Interviewer: The target is a WD40 repeat domain-containing protein from Pseudomonadota.

Target sequence: AQPTAALFDRTSAVFTLGDGSIRFEGGERTDAHDGAILCAAVHPSGDGVVTGGDDGRLVWSRRGAEPAVLAEAKAQWIDAVDAAPASGLIAFSWGRTLSVIDTADTG

Starting minibinder: MSKLSKEERFEKKSKEFLEALEEVGLYSPEITEDIFNILLRVAKKMPPDVAADAFEELKNELLRRAQ

The two are predicted to dock like this:
Amino acid sequence: AQPTAALFDRTSAVFTLGDGSIRFEGGERTDAHDGAILCAAVHPSGDGVVTGGDDGRLVWSRRGAEPAVLAEAKAQWIDAVDAAPASGLIAFSWGRTLSVIDTADTG
Amino acid sequence: MSKLSKEERFEKKSKEFLEALEEVGLYSPEITEDIFNILLRVAKKMPPDVAADAFEELKNELLRRAQ
């Protein structure tokens, strides 16, 4: 699949692909979404990326770990995401809703 | 003043959310600014009327939880 975006976490380049997967520099790949990736930001920790997809999932992907679903919407796309590293926060949109989560609470 | 554009309504609702966030006093000024700024950046990718409604709902939820 073709890359759709490139980001740099604290380690290296991370690529979002058109089939909903994430490829890390060095070749590791994970199936983050069952659908297209619509948005991406570096996770507040600097470790990996947070992506939103048309599968309605907000997913944290990082090297050597299973993808973690941070939020899931029924029948809605997650089409925008941003993060604040200093505060550990992620904001995202889904359908007509705006949300923020504190990554300290996702552990 | 009684007929606001979609963009003016968005600005009004976002400011009302910021004021509520400051009033509840749960976060330092620096964290409050971060919360508002990341939400604002995301909201600007939405249609203004939708974003205004989203901020209003987020404000209502914030105030409900602060009780």

Designer: All structures and binding effects here come from computer prediction, not from laboratory measurement.

Interviewer: I need a binder at least as good as the parent, meaning the best design so far. Does L39K+A43V clear that bar?

Designer: No, it is predicted to fall far short, with no reliable bound structure. In the binder's second helix, L39 rests on target A91 and L98, and A43 also meets L98. A charge on that greasy patch may be costly, or valine may crowd it.

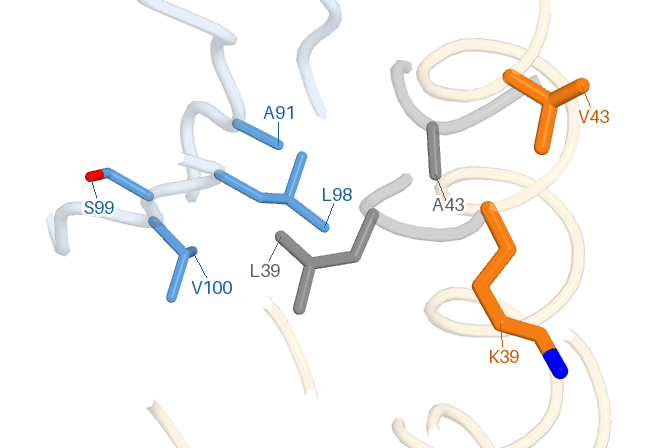
Binder replacements L39K+A43V, laid onto the parent's pose near target A91 and L98, with old side chains gray, new ones orange and target residues blue. The close-ups each come from a single predicted structure, whose polar contacts are dashed; a bond that most other predictions lack is treated as absent in the text.

Interviewer: True or false: compared with the parent, D34N+I38P changes binding very little.

Designer: False; predicted binding deteriorates sharply, and the pose becomes uncertain. Binder D34 hydrogen-bonds to target S87, while I38 covers target A83, A84 and L89 through A91. Proline probably both disrupts the helix and gives up that coverage, though D34N may contribute.

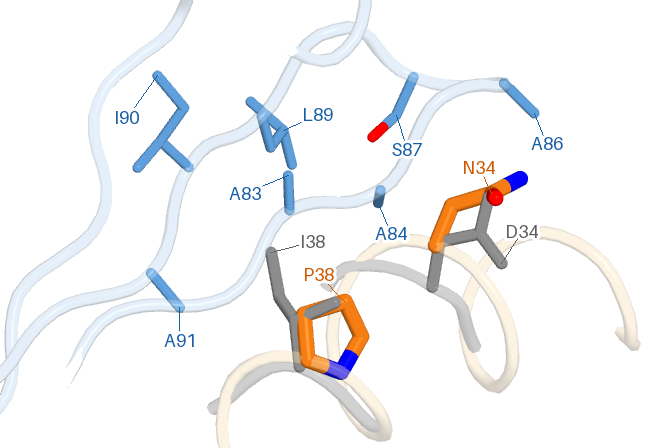
D34N+I38P near target A84, S87 and L89.

Interviewer: Could you help me understand how L26K affects recognition of the target?

Designer: Predicted recognition looks essentially the same. Neither leucine nor lysine keeps contact with the target from this binder loop, which may explain the tolerance. The parent stays.

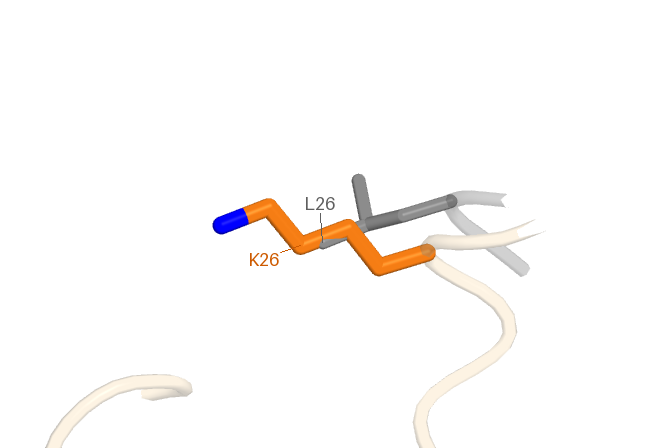
L26K, with no target residue close enough to draw.

Interviewer: Does D34N+A43K+M46G+F55N confer improved recognition?

Designer: No, predicted recognition worsens greatly, and no convincing complex forms. Besides altering the hydrogen-bonding partner of target S87, this mutant strips away the methionine beside target S93 and puts polar groups where binder A43 and F55 meet target L98. Lost hydrophobic cover is a plausible cause.

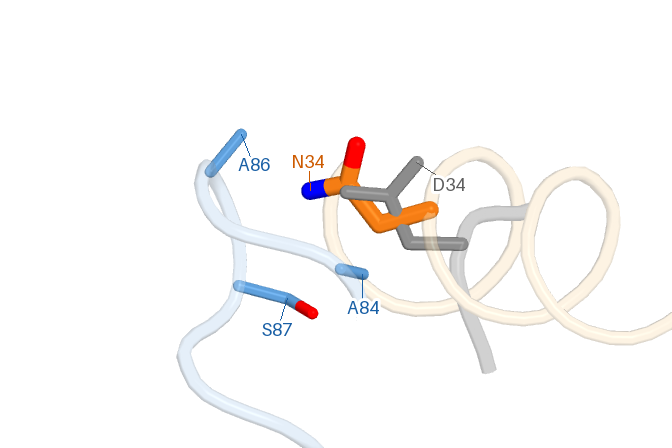
D34N near target A84, A86 and S87.

Interviewer: How does I31H+L39M+M46Y+L58I change affinity?

Designer: It probably lowers it a great deal, and the binder's placement is unresolved. In the parent, these positions meet target S87, A91, S93 and L98, although binder L58 only grazes the last. The new shapes may fit poorly, but I cannot single one out.

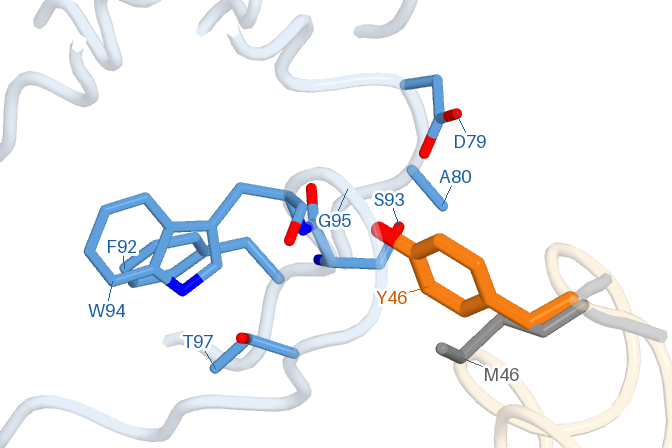
M46Y, laid onto the parent's pose near target A80, S93 and W94.

Interviewer: Is I31L+E33L+N37K+A54L at least as good as the parent?

Designer: No, it falls well short in the prediction, without a dependable pose. Binder E33 and N37 have no lasting target contacts, but I31 meets target S87, and A54, in the third helix, lies against target T97 and L98. Leucine might fit badly at either spot.

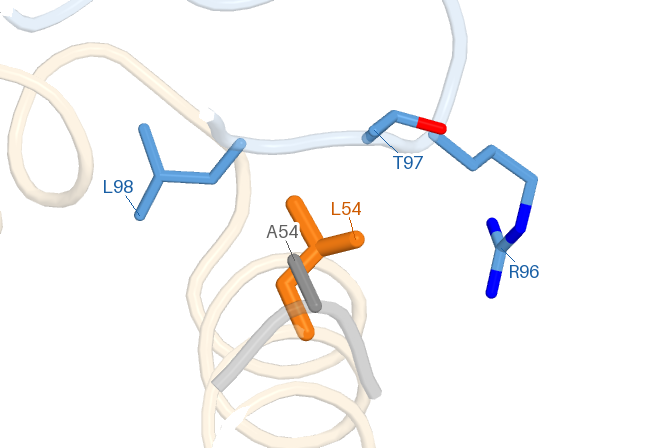
A54L near target R96, T97 and L98.

Interviewer: True or false: L39N+V42A makes little difference to binding.

Designer: False; computed binding deteriorates badly, leaving no trustworthy pose. Binder V42 sits centrally, touching target A80 through D82, A91 through S93, and L98. Shrinking it while making nearby L39 polar probably hollows out the hydrophobic core of the interface.

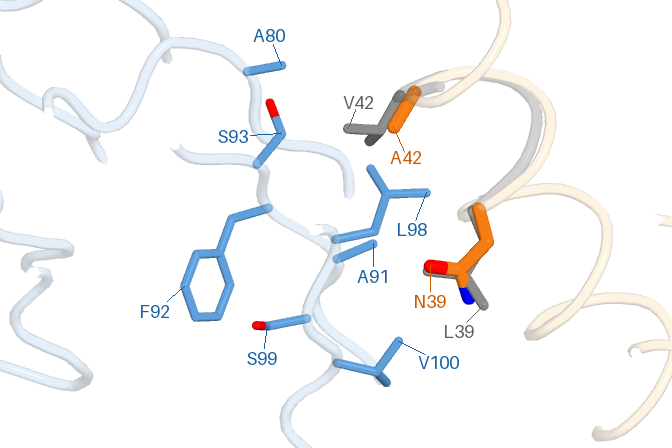
L39N+V42A near target A80, A91 and L98.

Interviewer: What effect does R41E have on recognition?

Designer: Predicted recognition improves, so this mutant becomes the parent. Binder R41 loses its salt bridge to target D82, and glutamate simply lies against that residue. Binder I38 now reaches D82 too, and L58 settles against target L98. That packing may help, but the contacts don't really explain a gain from pairing two acids.

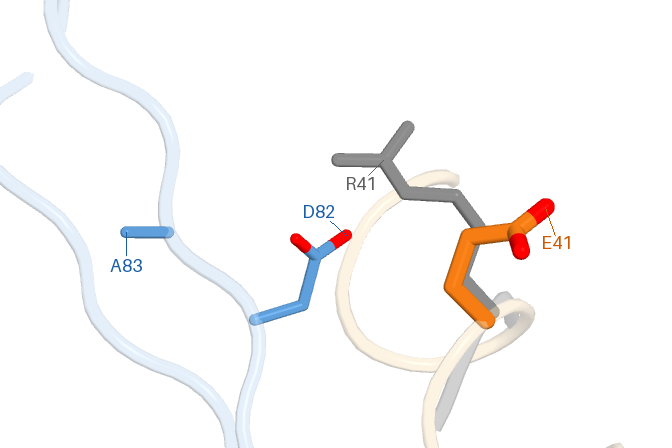
R41E near target D82 and A83.

Interviewer: Does I38N confer improved recognition?

Designer: No, predicted recognition worsens drastically, with no credible docking. This lone replacement isolates binder I38, which spans target D82 through A84 and L89 through A91. Asparagine's amide probably sheds water there without finding good hydrogen-bond partners.

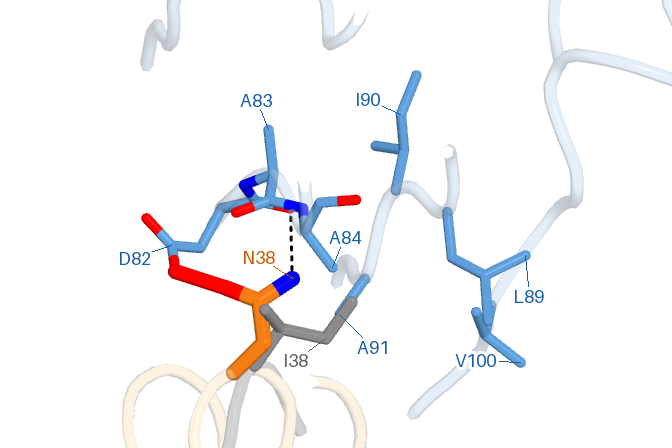
I38N near target A83, L89 and A91.

Interviewer: How does E30Q+I35M change affinity?

Designer: It probably raises it, and both replacements carry forward. Binder Q30 brushes target S87, where glutamate made no stable contact. The longer, flexible M35 keeps isoleucine's contact with target L89 and extends to V100, although binder L58 loses its hold on target L98. The added hydrophobic reach may help, but neither replacement appears alone.

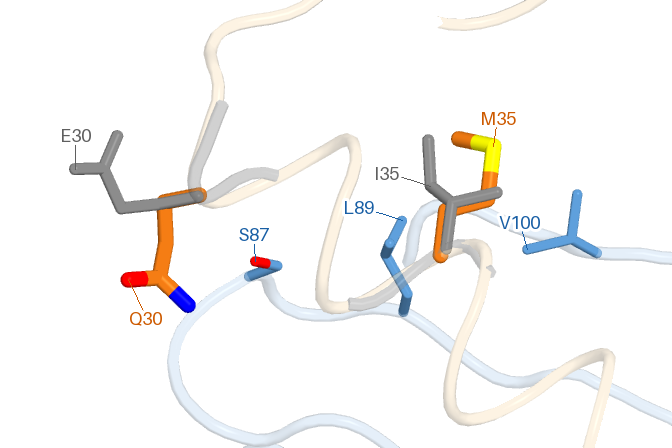
E30Q+I35M near target S87, L89 and V100.

Interviewer: Does D34E+L39I meet the bar set by this parent?

Designer: Yes, it roughly matches it in the prediction, so the parent stays. Binder E34 retains the hydrogen bond to target S87 and adds bonds to the backbone of A86 and S87. Binder I39 trades target A91 for L98 and V100. Meanwhile binder M35, A43 and M46 lose contacts, perhaps cancelling the gains.

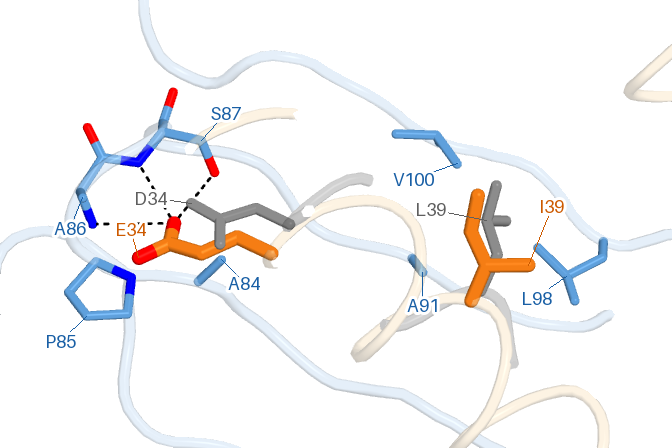
D34E+L39I near target A86, S87, L98 and V100.

Interviewer: True or false: I38L+F55G leaves binding much as it is.

Designer: False; modelled binding deteriorates steeply. Binder L38 keeps most of isoleucine's contacts but misses target A84, as does D34 now, and M35 slips off target V100. Without its ring, binder position 55 hardly reaches target L98. Glycine may also weaken the third helix, so I cannot pin this on leucine.

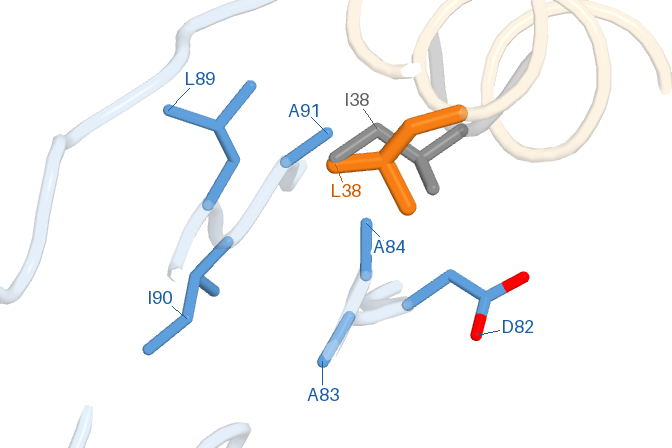
I38L near target A83, A84 and L89.

Interviewer: Help me understand what Q30S+A54N does to recognition.

Designer: Predicted recognition is essentially unchanged, and the parent remains. Binder S30 skims target S87 just as glutamine does. Where alanine touched target L98, binder N54 also meets T97 and hydrogen-bonds to the backbone of R96 and L98. Those bonds may only repay the cost of taking the amide out of water.

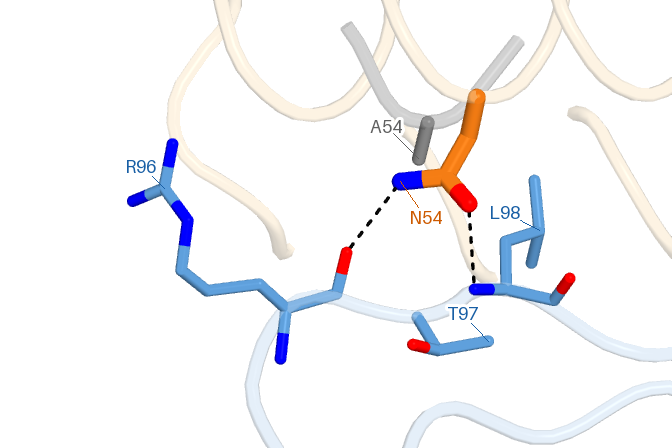
A54N near target R96, T97 and L98.

Interviewer: Does M35A+I38A+M46F+V50E improve recognition?

Designer: No, computed recognition is far worse. The binder's new alanines only skim the surface around target A83, L89 and A91, and position 35 no longer reaches V100. Binder F46 exchanges target R96 for S93, while E50 gains a salt bridge with R96. That bridge evidently cannot rescue the mutant, which probably suffers from lost hydrophobic packing.

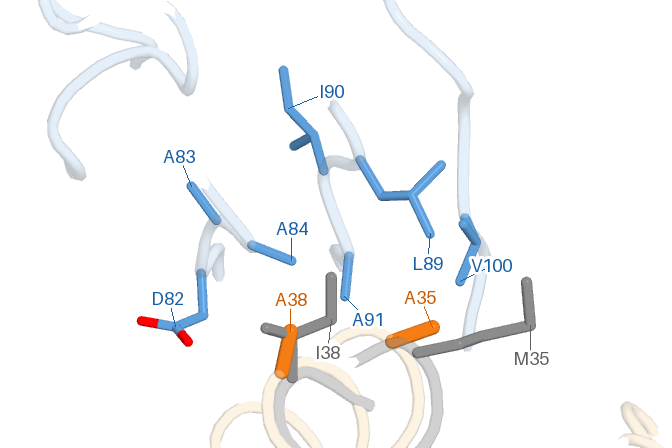
M35A+I38A near target A83, L89 and V100.

Interviewer: How does K3G+E41R change affinity?

Designer: It probably raises it, giving a new parent. Binder position 3, in the opening loop, stays clear of the target, while R41 restores the salt bridge with target D82. Opposite charges suit each other, yet removing this same bridge also helped earlier. The different background or K3G may matter; the contacts don't settle it.

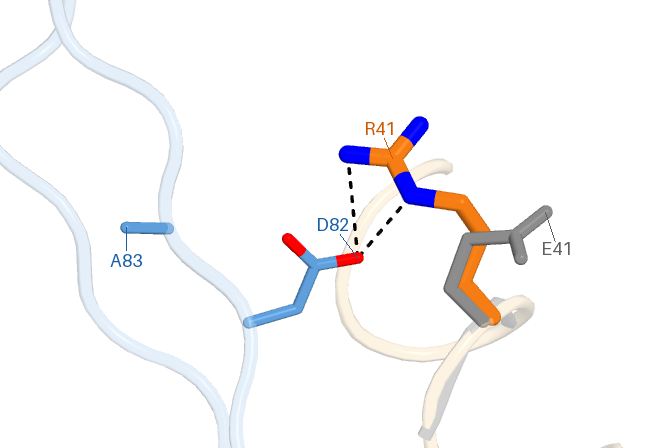
E41R near target D82 and A83.

Interviewer: Does V24T+I31E+F36Y+A43G at least match that parent?

Designer: Yes, it is predicted to surpass it, and all these replacements carry forward. Binder positions 24 and 36 stay off the interface. E31 gives up light contact with target S87 and L89 and approaches the like-charged D102, while G43 only grazes target L98. Neither looks helpful, but binder D34 gains a hydrogen bond to the backbone of target S87, and L58 regains L98. A subtle reseating may explain the gain.

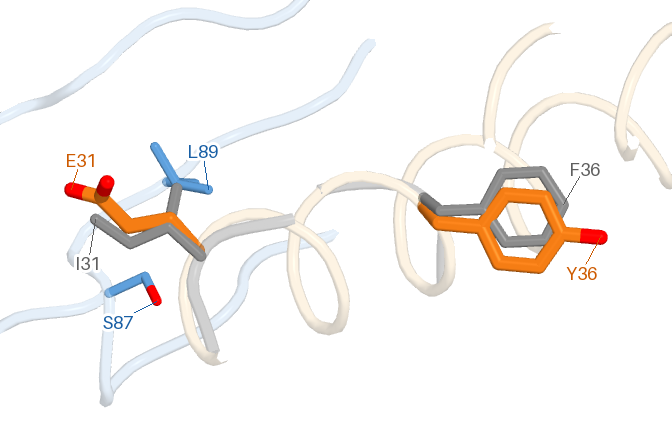
I31E+F36Y, with target S87 and L89.

Interviewer: True or false: M46F+V50E has little effect on binding.

Designer: False; predicted binding deteriorates greatly. Binder F46, in the loop between the second and third helices, keeps target S93 and L98 but loses R96. E50 abandons valine's contact with R96 and forms no salt bridge this time. Binder D53 loses its own bridge to R96, and D34 its backbone bond to target S87. The pair seems to unsettle the arrangement around R96.

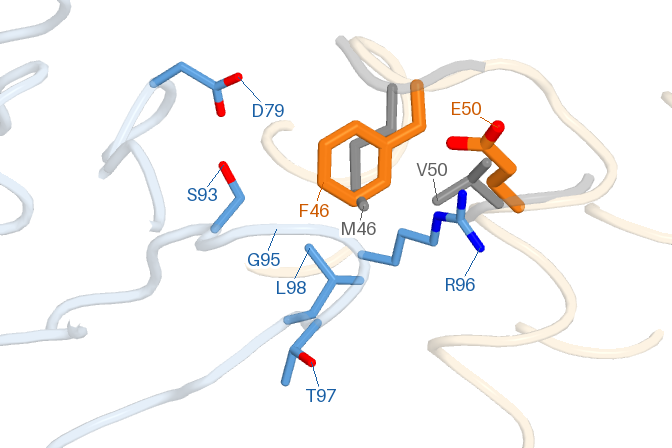
M46F+V50E near target S93, R96 and L98.

Interviewer: How does L39F+D53E affect recognition?

Designer: Predicted recognition suffers heavily. Binder E53 preserves the salt bridge to target R96, and F39 adds target L98 and S99 to leucine's A91 and V100. However, binder M35 loses target V100, and I38 loses D82 and I90. The ring may wedge its neighbors away, though D53E could share the blame.

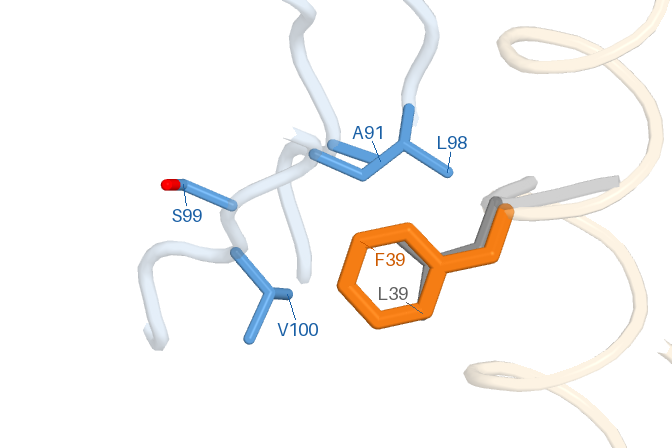
L39F near target A91, L98 and V100.

Interviewer: Does R41K+V42A confer improved recognition?

Designer: No, modelled recognition worsens greatly. Binder K41 touches target D82 without a salt bridge, and D34 loses its backbone bond to target S87. Binder A42 keeps only faint contact with target A80 and L98. Since an earlier parent manages without the bridge, the gap left by valine is the likelier cause.

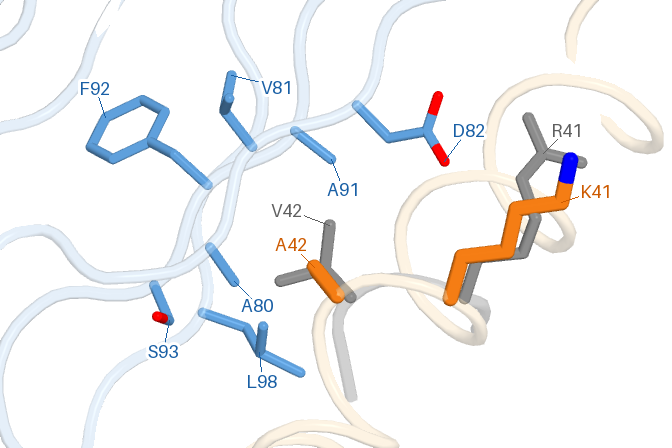
R41K+V42A near target A80, D82 and L98.

Interviewer: Which design is best overall?

Designer: The parent that emerges from V24T+I31E+F36Y+A43G. It also carries K3G, E30Q and I35M, with R41 restored. Its modelled interface is confident, and it is predicted to bind far better than the starting design.

Final sequence: MSGLSKEERFEKKSKEFLEALEETGLYSPQETEDMYNILLRVGKKMPPDVAADAFEELKNELLRRAQ

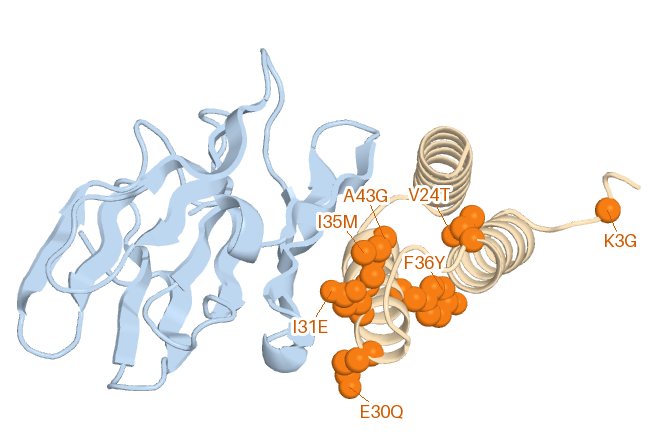
The final complex, with the target pale blue, the binder pale orange and side chains that differ from the start as orange spheres.

Interviewer: What does this target want from a binder?

Designer: The predictions favor aliphatic side chains from the second helix lying across the target's strands, around A83, L89, A91, L98 and V100. Binder I38 and V42 appear central, with methionine at 35 and leucine or isoleucine at 39. Binder M46, V50 and F55 extend the hydrophobic cover toward target S93, R96 and L98.

At the edges, they favor an acid at binder position 34 to hydrogen-bond with target S87, and retain D53 opposite target R96. Binder position 41 accepts arginine or glutamate, and position 54 alanine or asparagine.

The clearest thing to avoid is a polar residue like asparagine at 38. Shrinking 35, 38, 42 or 55, making 39 polar, putting proline in the helix, or adding rings at 39 or 46 also looks unfavorable, though that evidence comes from combined replacements. Extra hydrogen bonds or salt bridges alone do not assure better predicted binding, so preserve the hydrophobic fit first.